The target was a bacterial ParB/Sulfiredoxin domain-containing protein.

Target sequence: MAKAKVKKIKWLADVEGHDYPAAESYLTLLYPQEKVAEMIARFKNAAIVQFKAKDIFRASRLSLLGVSNSHVEKDREKIKKGKSLSPLLLARDEQTGRVVIADGYHRMCAIYEFNEDAFIHCKII

Starting minibinder: GEEEEDEEEELEDIMEDIFLQVLNQAIVQADDEHERGELTDEEYERELRRLREAEEEFFRRVKSFKTLEEFQEFVKEVFFN

Predicted structure:
């Protein structure tokens, strides 16, 4: 029985600059503006760490079943073409006990489909 | 120009990422409420239809939002009202 070849996911060394405004746009829906500014500053100073895709998924308490294939298709093609992905931006929400995916939800879904045990490069605050 | 097109596509990607994450959270919330007996079957199915209709409306309008603030108001009306 032939084993399926696992595609290695390439990661940029740091978060792309335009991902911070994207994260800010989402976080503003959840938190007051002053807290969001603090969170963005903390992200910019945070180190890159790694967690398995399945662990991030469980901590976020999100369902993959609601995600349209068309939305993750761009990231699937990036992975297939071997393009480097920007690390995710994650925030621990103490009030809910969930991990908020401030940026990178499409990337997380695409990676999970390829390999739920893949390590996701990210910053977590 | 070409730079304007790239910015519009990037804005669309940001809005889609945000909308789908919030939509997914709303679906999970409805599932949880239904499992706990806080929603009847009819209330649950009505909520899922409302969310699907919001998704359809989002994709009809995604190219029409002029600013992230306009998009954020749409999201607030659908999910936080």
């Amino acid at each position: 029985m032939a084993k399926a070849k696992v595609k290695k996911i390439k990661w940029l060394a740091d978060v792309e600059g335009h991902d911070y405004p994207a994260a800010e746009s989402y976080l503003t829906l959840l938190y007051p503006q002053e807290k969001v500014a603090e969170m963005i500053a903390r992200f910019k100073n945070a180190a890159i760490v790694q967690f398995k895709a399945k662990d991030i998924f469980r901590a976020s308490r999100l369902s993959l079943l609601g995600v349209s294939n068309s939305h993750v298709e761009k990231d699937r093609e990036k992975i297939k073409k071997g393009k480097s992905l920007s690390p995710l931006l994650l925030a621990r929400d103490e009030q809910t006990g969930r991990v908020v995916i401030a940026d990178g939800y499409h990337r997380m879904c695409a990676i999970y489909e390829f390999n739920e045990d893949a390590f996701i490069h990210c910053k977590i605050i | 120009g070409e730079e304007e097109e790239d910015e519009e596509e990037e804005l669309e990607d940001i809005m889609e990422d945000i909308f789908l994450q919030v939509l997914n959270q709303a679906i999970v919330q409805a599932d949880d409420e239904h499992e706990r007996g806080e929603l009847t079957d009819e209330e649950y199915e009505r909520e899922l239809r409302r969310l699907r209709e919001a998704e359809e409306e989002f994709f009809r309008r995604v190219k029409s939002f002029k600013t992230l603030e306009e998009f954020q108001e749409f999201v607030k009306e659908v999910f936080f009202n």

All structures and binding outcomes described here were computational predictions, and none was measured.

The first step, L68D, replaced a leucine in binder helix 3 that grazed the target's Ser25. The variant ranked worse than the starting design, which remained the incumbent. The variant could not be placed reliably on the target; a charge may have been poorly tolerated at this hydrophobic position.

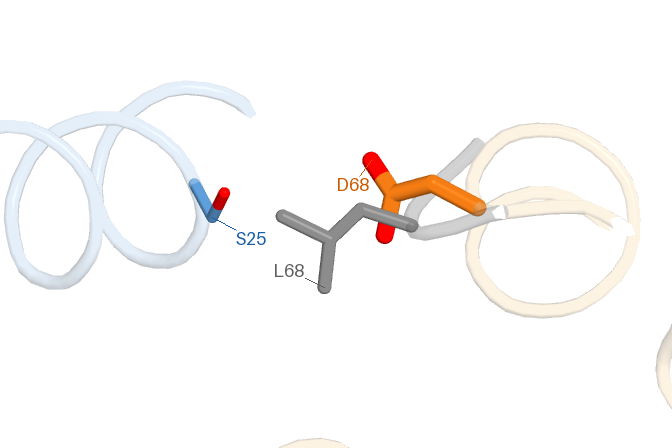
L68D beside target Ser25, with the old side chain in gray, the new one in orange and the target in blue. Throughout, dashed lines are the polar contacts of just the one model drawn; a bond that most other predictions lack is treated as absent in the text.

E16P+F59M altered Glu16 in binder helix 1, which hydrogen-bonded to and rested against target His71, and Phe59 in helix 2, which only brushed that histidine. The calculation disfavored the pair and gave no dependable binding geometry. Proline probably disturbed the helix, although neither replacement was tested alone.

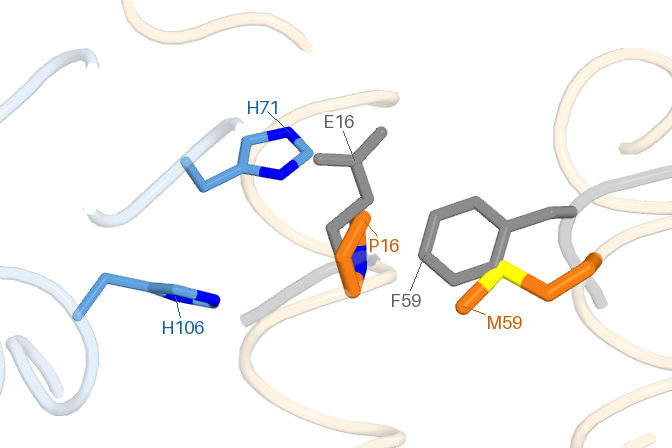
E16P+F59M with target His71 and His106.

E16N+Q72A changed the same glutamate along with binder Gln72, which hydrogen-bonded to the backbone of target Ser25 and lay against Leu29. The result was a predicted loss. The binder's placement became uncertain, possibly in part because an alanine side chain cannot form hydrogen bonds, though the two effects could not be separated.

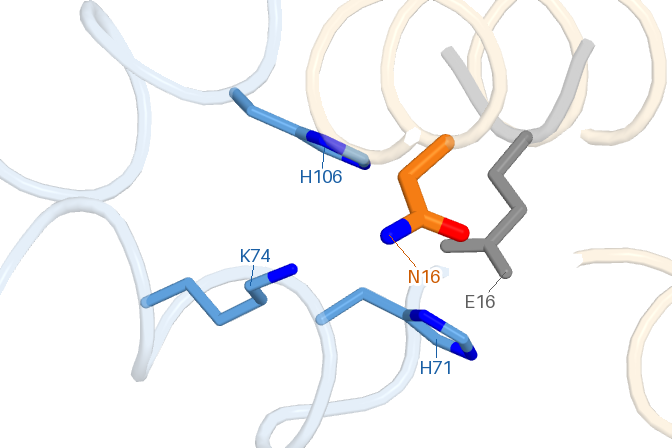
E16N with target His71, Lys74 and His106.

V75L enlarged a helix 3 valine that contacted target Leu29. This variant was predicted to bind more weakly. No trustworthy arrangement emerged, so crowding by the larger side chain was only a tentative explanation.

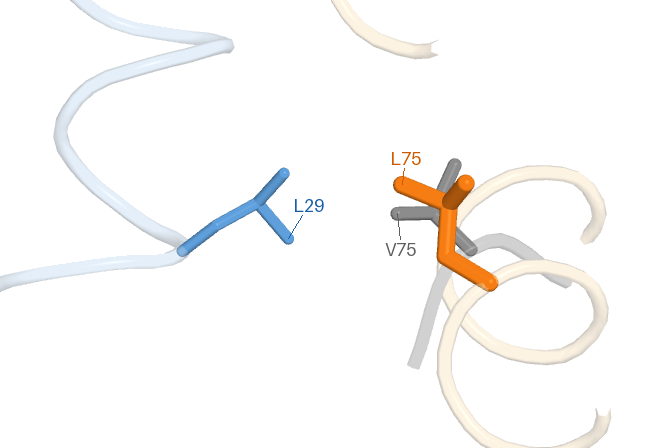
V75L beside target Leu29.

D17V+N24R+V75K combined another replacement of that valine with two in helix 1. Binder Asp17 lay against target Tyr105 and His106 and hydrogen-bonded to the His106 backbone, close to the like-charged Asp103. Binder Asn24 touched target Leu62 and bonded to the Ser63 backbone. The combination ranked worse. With no well-defined complex, the loss of polar contacts could not be separated from the arrival of two long, positive side chains.

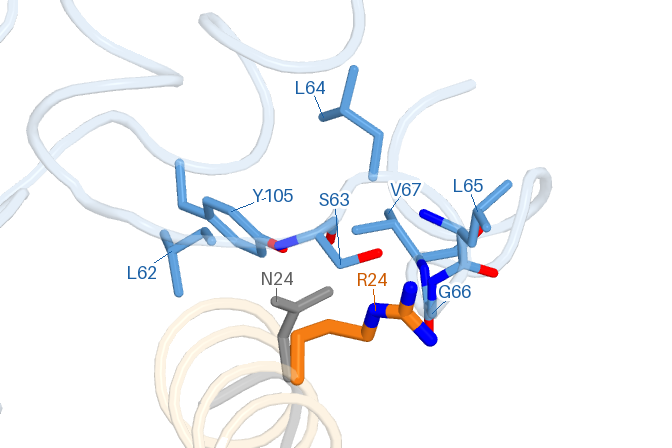
N24R, laid onto the earlier design's pose, with target Leu62 through Val67 and Tyr105.

D17T changed only the aspartate facing target Tyr105 and His106, removing its charge from the vicinity of Asp103. The variant was disfavored, and its position on the target was unresolved. The aspartate's hydrogen bonding was probably worth more than any repulsion cost.

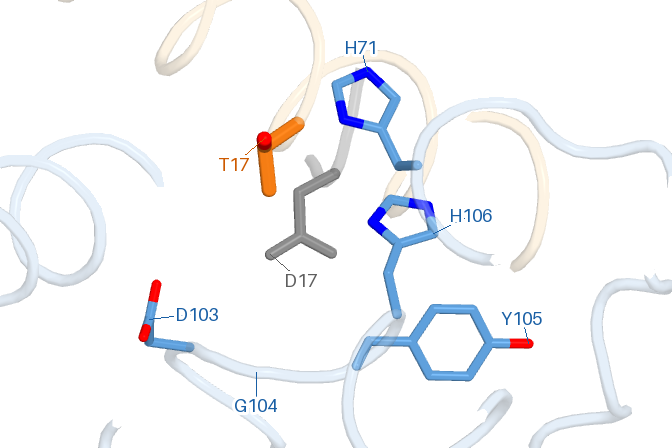
D17T with target His71 and Asp103 through His106.

I14V trimmed a helix 1 isoleucine that sat against target Ala22. The ranking was essentially unchanged, and the incumbent was kept. Valine preserved the contact, suggesting that either branched side chain sufficed. Elsewhere, binder Gln72 gained a hydrogen bond to target Thr28.

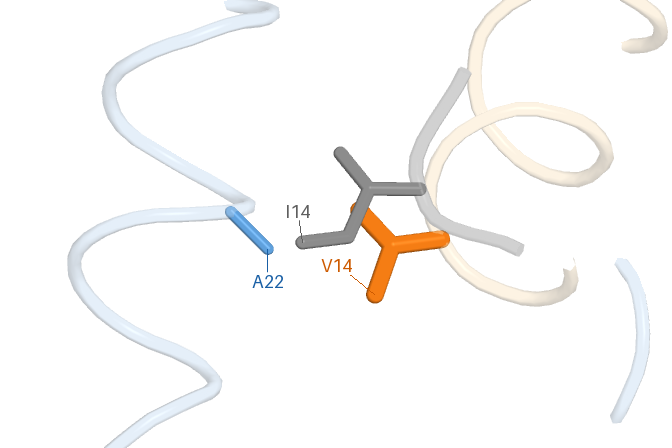
I14V beside target Ala22.

E10I exchanged a helix 1 glutamate resting on target His18 for a hydrophobic residue. The modelled interface improved, and the variant became the incumbent. Ile10 kept the histidine contact, while binder Gln21 lost its packing against target Ile101. The contacts did not explain the gain, though a nonpolar side chain may have suited the histidine ring better.

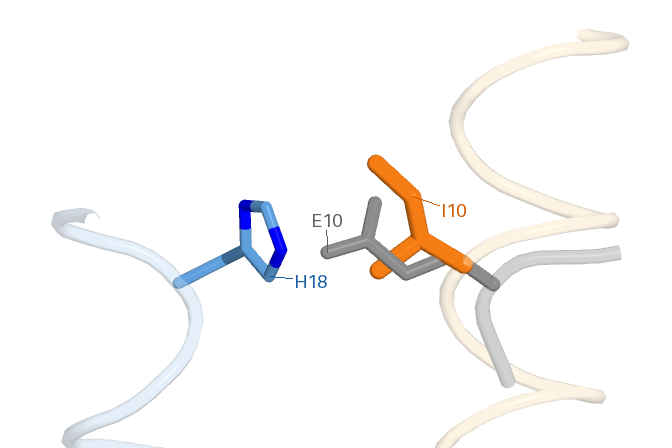
E10I beside target His18.

The next step was E16S+N24S+Q72N. In the incumbent, Glu16 only skimmed target His71 and His106, Asn24 hydrogen-bonded to target Ser63 and Tyr105, and Gln72 still met the target's Ser25 backbone and Leu29. The set produced a predicted gain and was carried forward. Ser16 hydrogen-bonded to both histidines, Ser24 retained the Ser63 backbone bond, and Asn72 bonded to both backbone and side chain of Ser25. Binder Glu9 also gained a salt bridge to target Lys74, Asp17 a bond to the target's Gly104 backbone, and Leu20 contact with target Tyr105. The shorter side chains together may have let the helices settle closer.

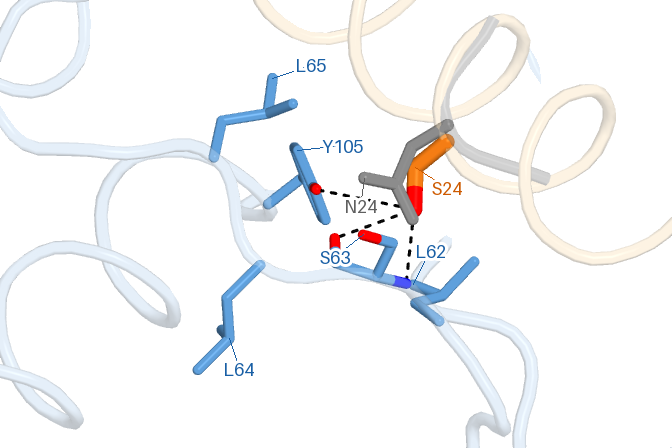
N24S with target Leu62 through Leu65 and Tyr105.

D13E+D17P+L20M altered the middle of helix 1. Binder Asp13 formed a salt bridge with target Lys74, Asp17 bonded to the target backbone from Gly104 to His106, and Leu20 leaned on target Tyr105 and His106. The variant ranked far worse and had no reliable docked arrangement. Proline was a plausible cause, since it strains helices and lacks aspartate's carboxylate, but its effect was not isolated.

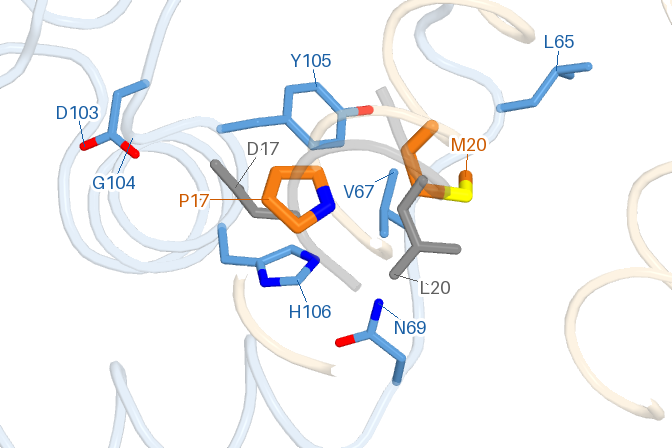
D17P+L20M with target residues including Leu65, Asn69, Tyr105 and His106.

In I10L+Q25R+F80V, the outgoing isoleucine touched target His18, the glutamine bonded to target Tyr26 and touched Leu62, and the loop phenylalanine lay on target Leu29. The modelled interface deteriorated. Leu10 kept its contact and Arg25 its hydrogen bond, but the arginine approached target Arg98, and Val80 made no lasting contact. Charge repulsion and lost hydrophobic packing could both have contributed.

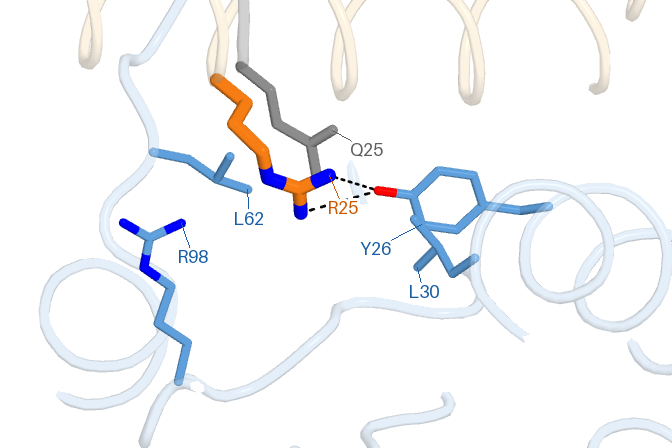
Q25R with target Tyr26, Leu30, Leu62 and Arg98.

E9S+L68M replaced the binder's glutamate paired with target Lys74 and the leucine now resting against target Ser25. Weaker binding was predicted. Both new residues merely grazed those partners, and binder Asn72 lost its hydrogen bonds to Ser25, suggesting costs on both helices.

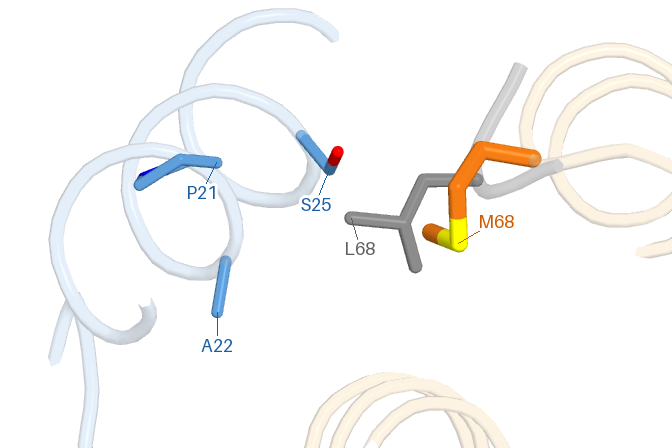
L68M with target Pro21, Ala22 and Ser25.

S16A+E55T+K76H involved the binder's serine bonded to target His71 and His106, a helix 2 glutamate without persistent target contact, and a helix 3 lysine lying on target Leu29. The calculation disfavored the set. Ala16 still touched His71 but made no hydrogen bonds to the target, and neither Thr55 nor His76 held a contact. The missing hydroxyl and the lost Leu29 packing were both plausible causes.

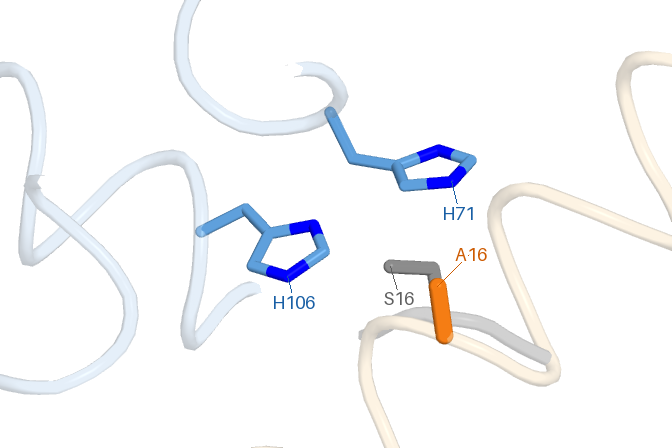
S16A with target His71 and His106.

D32E lengthened a helix 1 aspartate that formed a salt bridge with target Arg61. It ranked about level with the incumbent and was not adopted. Glu32 had no stable partner on the target, implying that the bridge contributed little.

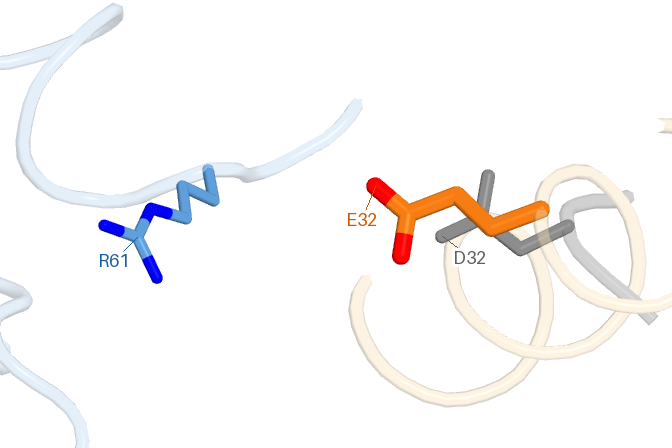
D32E beside target Arg61.

G1S+K76R changed the binder's first residue, which had no regular target contact, and the lysine on target Leu29. The variant was predicted to bind more tightly and became the incumbent. Ser1 remained unengaged and Arg76 lay on Leu29 as lysine had, so the contacts left the gain unexplained.

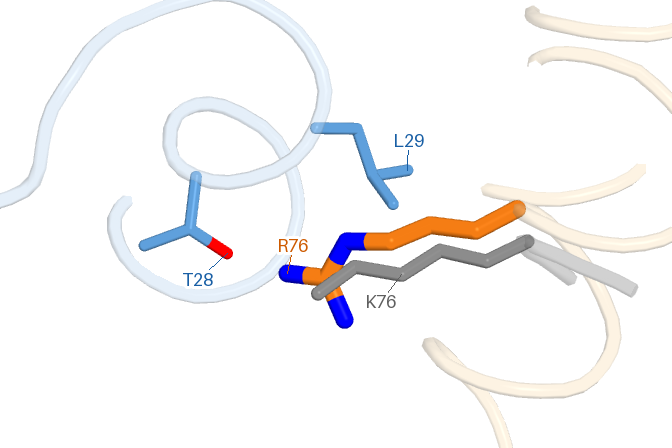
K76R with target Thr28 and Leu29.

N72H+V75A replaced two helix 3 residues touching target Leu29; the asparagine also hydrogen-bonded to target Ser25 and Thr28. A large predicted loss followed. Both new residues reached Leu29 and His72 kept the Ser25 bonds, but the Thr28 bond disappeared, as did that between binder Asp17 and target Gly104. A bulkier residue beside a smaller one may have shifted the binder, although these modest contact changes hardly accounted for the size of the loss.

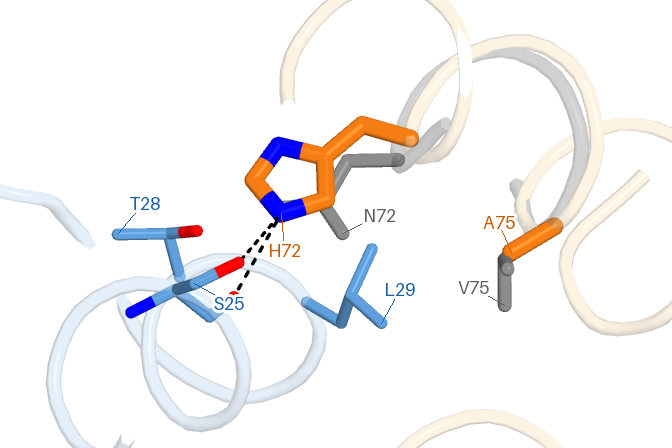
N72H+V75A with target Ser25, Thr28 and Leu29.

L20D put a carboxylate in place of the helix 1 leucine then lying against target Asn69 and Tyr105. The calculation favored it, and it was retained. Asp20 hydrogen-bonded to target Asn69 and His106 and contacted Leu65, Tyr105 and His106. Hydrogen bonds also formed from binder Ser16, Asp17 and Arg76 to target His71, His106 and Thr28, respectively. This polar network apparently outweighed the lost packing of binder Leu23, Ser24 and Ile27 against target Leu65.

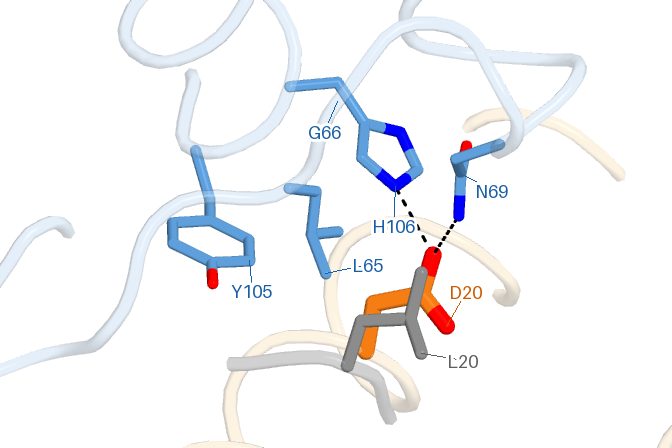
L20D with target Leu65, Gly66, Asn69, Tyr105 and His106.

The best design carried G1S+E10I+E16S+L20D+N24S+Q72N+K76R. It ranked far better than the start and had a confidently predicted interface.

Final sequence: SEEEEDEEEILEDIMSDIFDQVLSQAIVQADDEHERGELTDEEYERELRRLREAEEEFFRRVKSFKTLEEFNEFVREVFFN

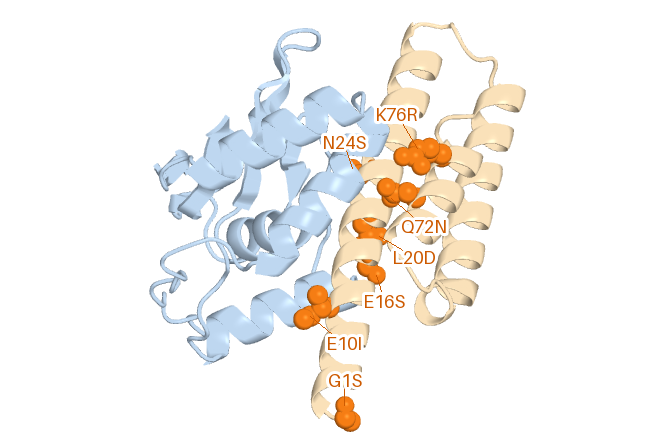
The final complex, with the target in pale blue, the binder in pale orange and side chains that differ from the start as orange spheres.

Overall, the predictions favored short polar side chains where binder helix 1 met target Ser63, Asn69, His71 and Gly104 through His106: aspartate at positions 17 and 20, each supported by a single replacement, and serine at 16 and 24, supported only in combination. Binder Glu9 and Asp13 paired with target Lys74, and binder Gln21 and Gln25 hydrogen-bonded to target Tyr26. Branched hydrophobic residues at binder positions 10, 14, 18 and 22 covered the target's helical surface from His18 to Tyr26. On helix 3, the favored arrangement had Leu68 against target Ser25 and Asn72 bonded to target Ser25 and Thr28, while binder Val75, Arg76 and the nearby Phe80 surrounded target Leu29.

The calculations argued against threonine at binder position 17, aspartate at 68 and leucine at 75. Less directly, from combined replacements, they disfavored proline in helix 1, a positive charge near target Arg98, histidine at binder position 72, and smaller side chains at binder positions 75, 76 and 80, around target Leu29.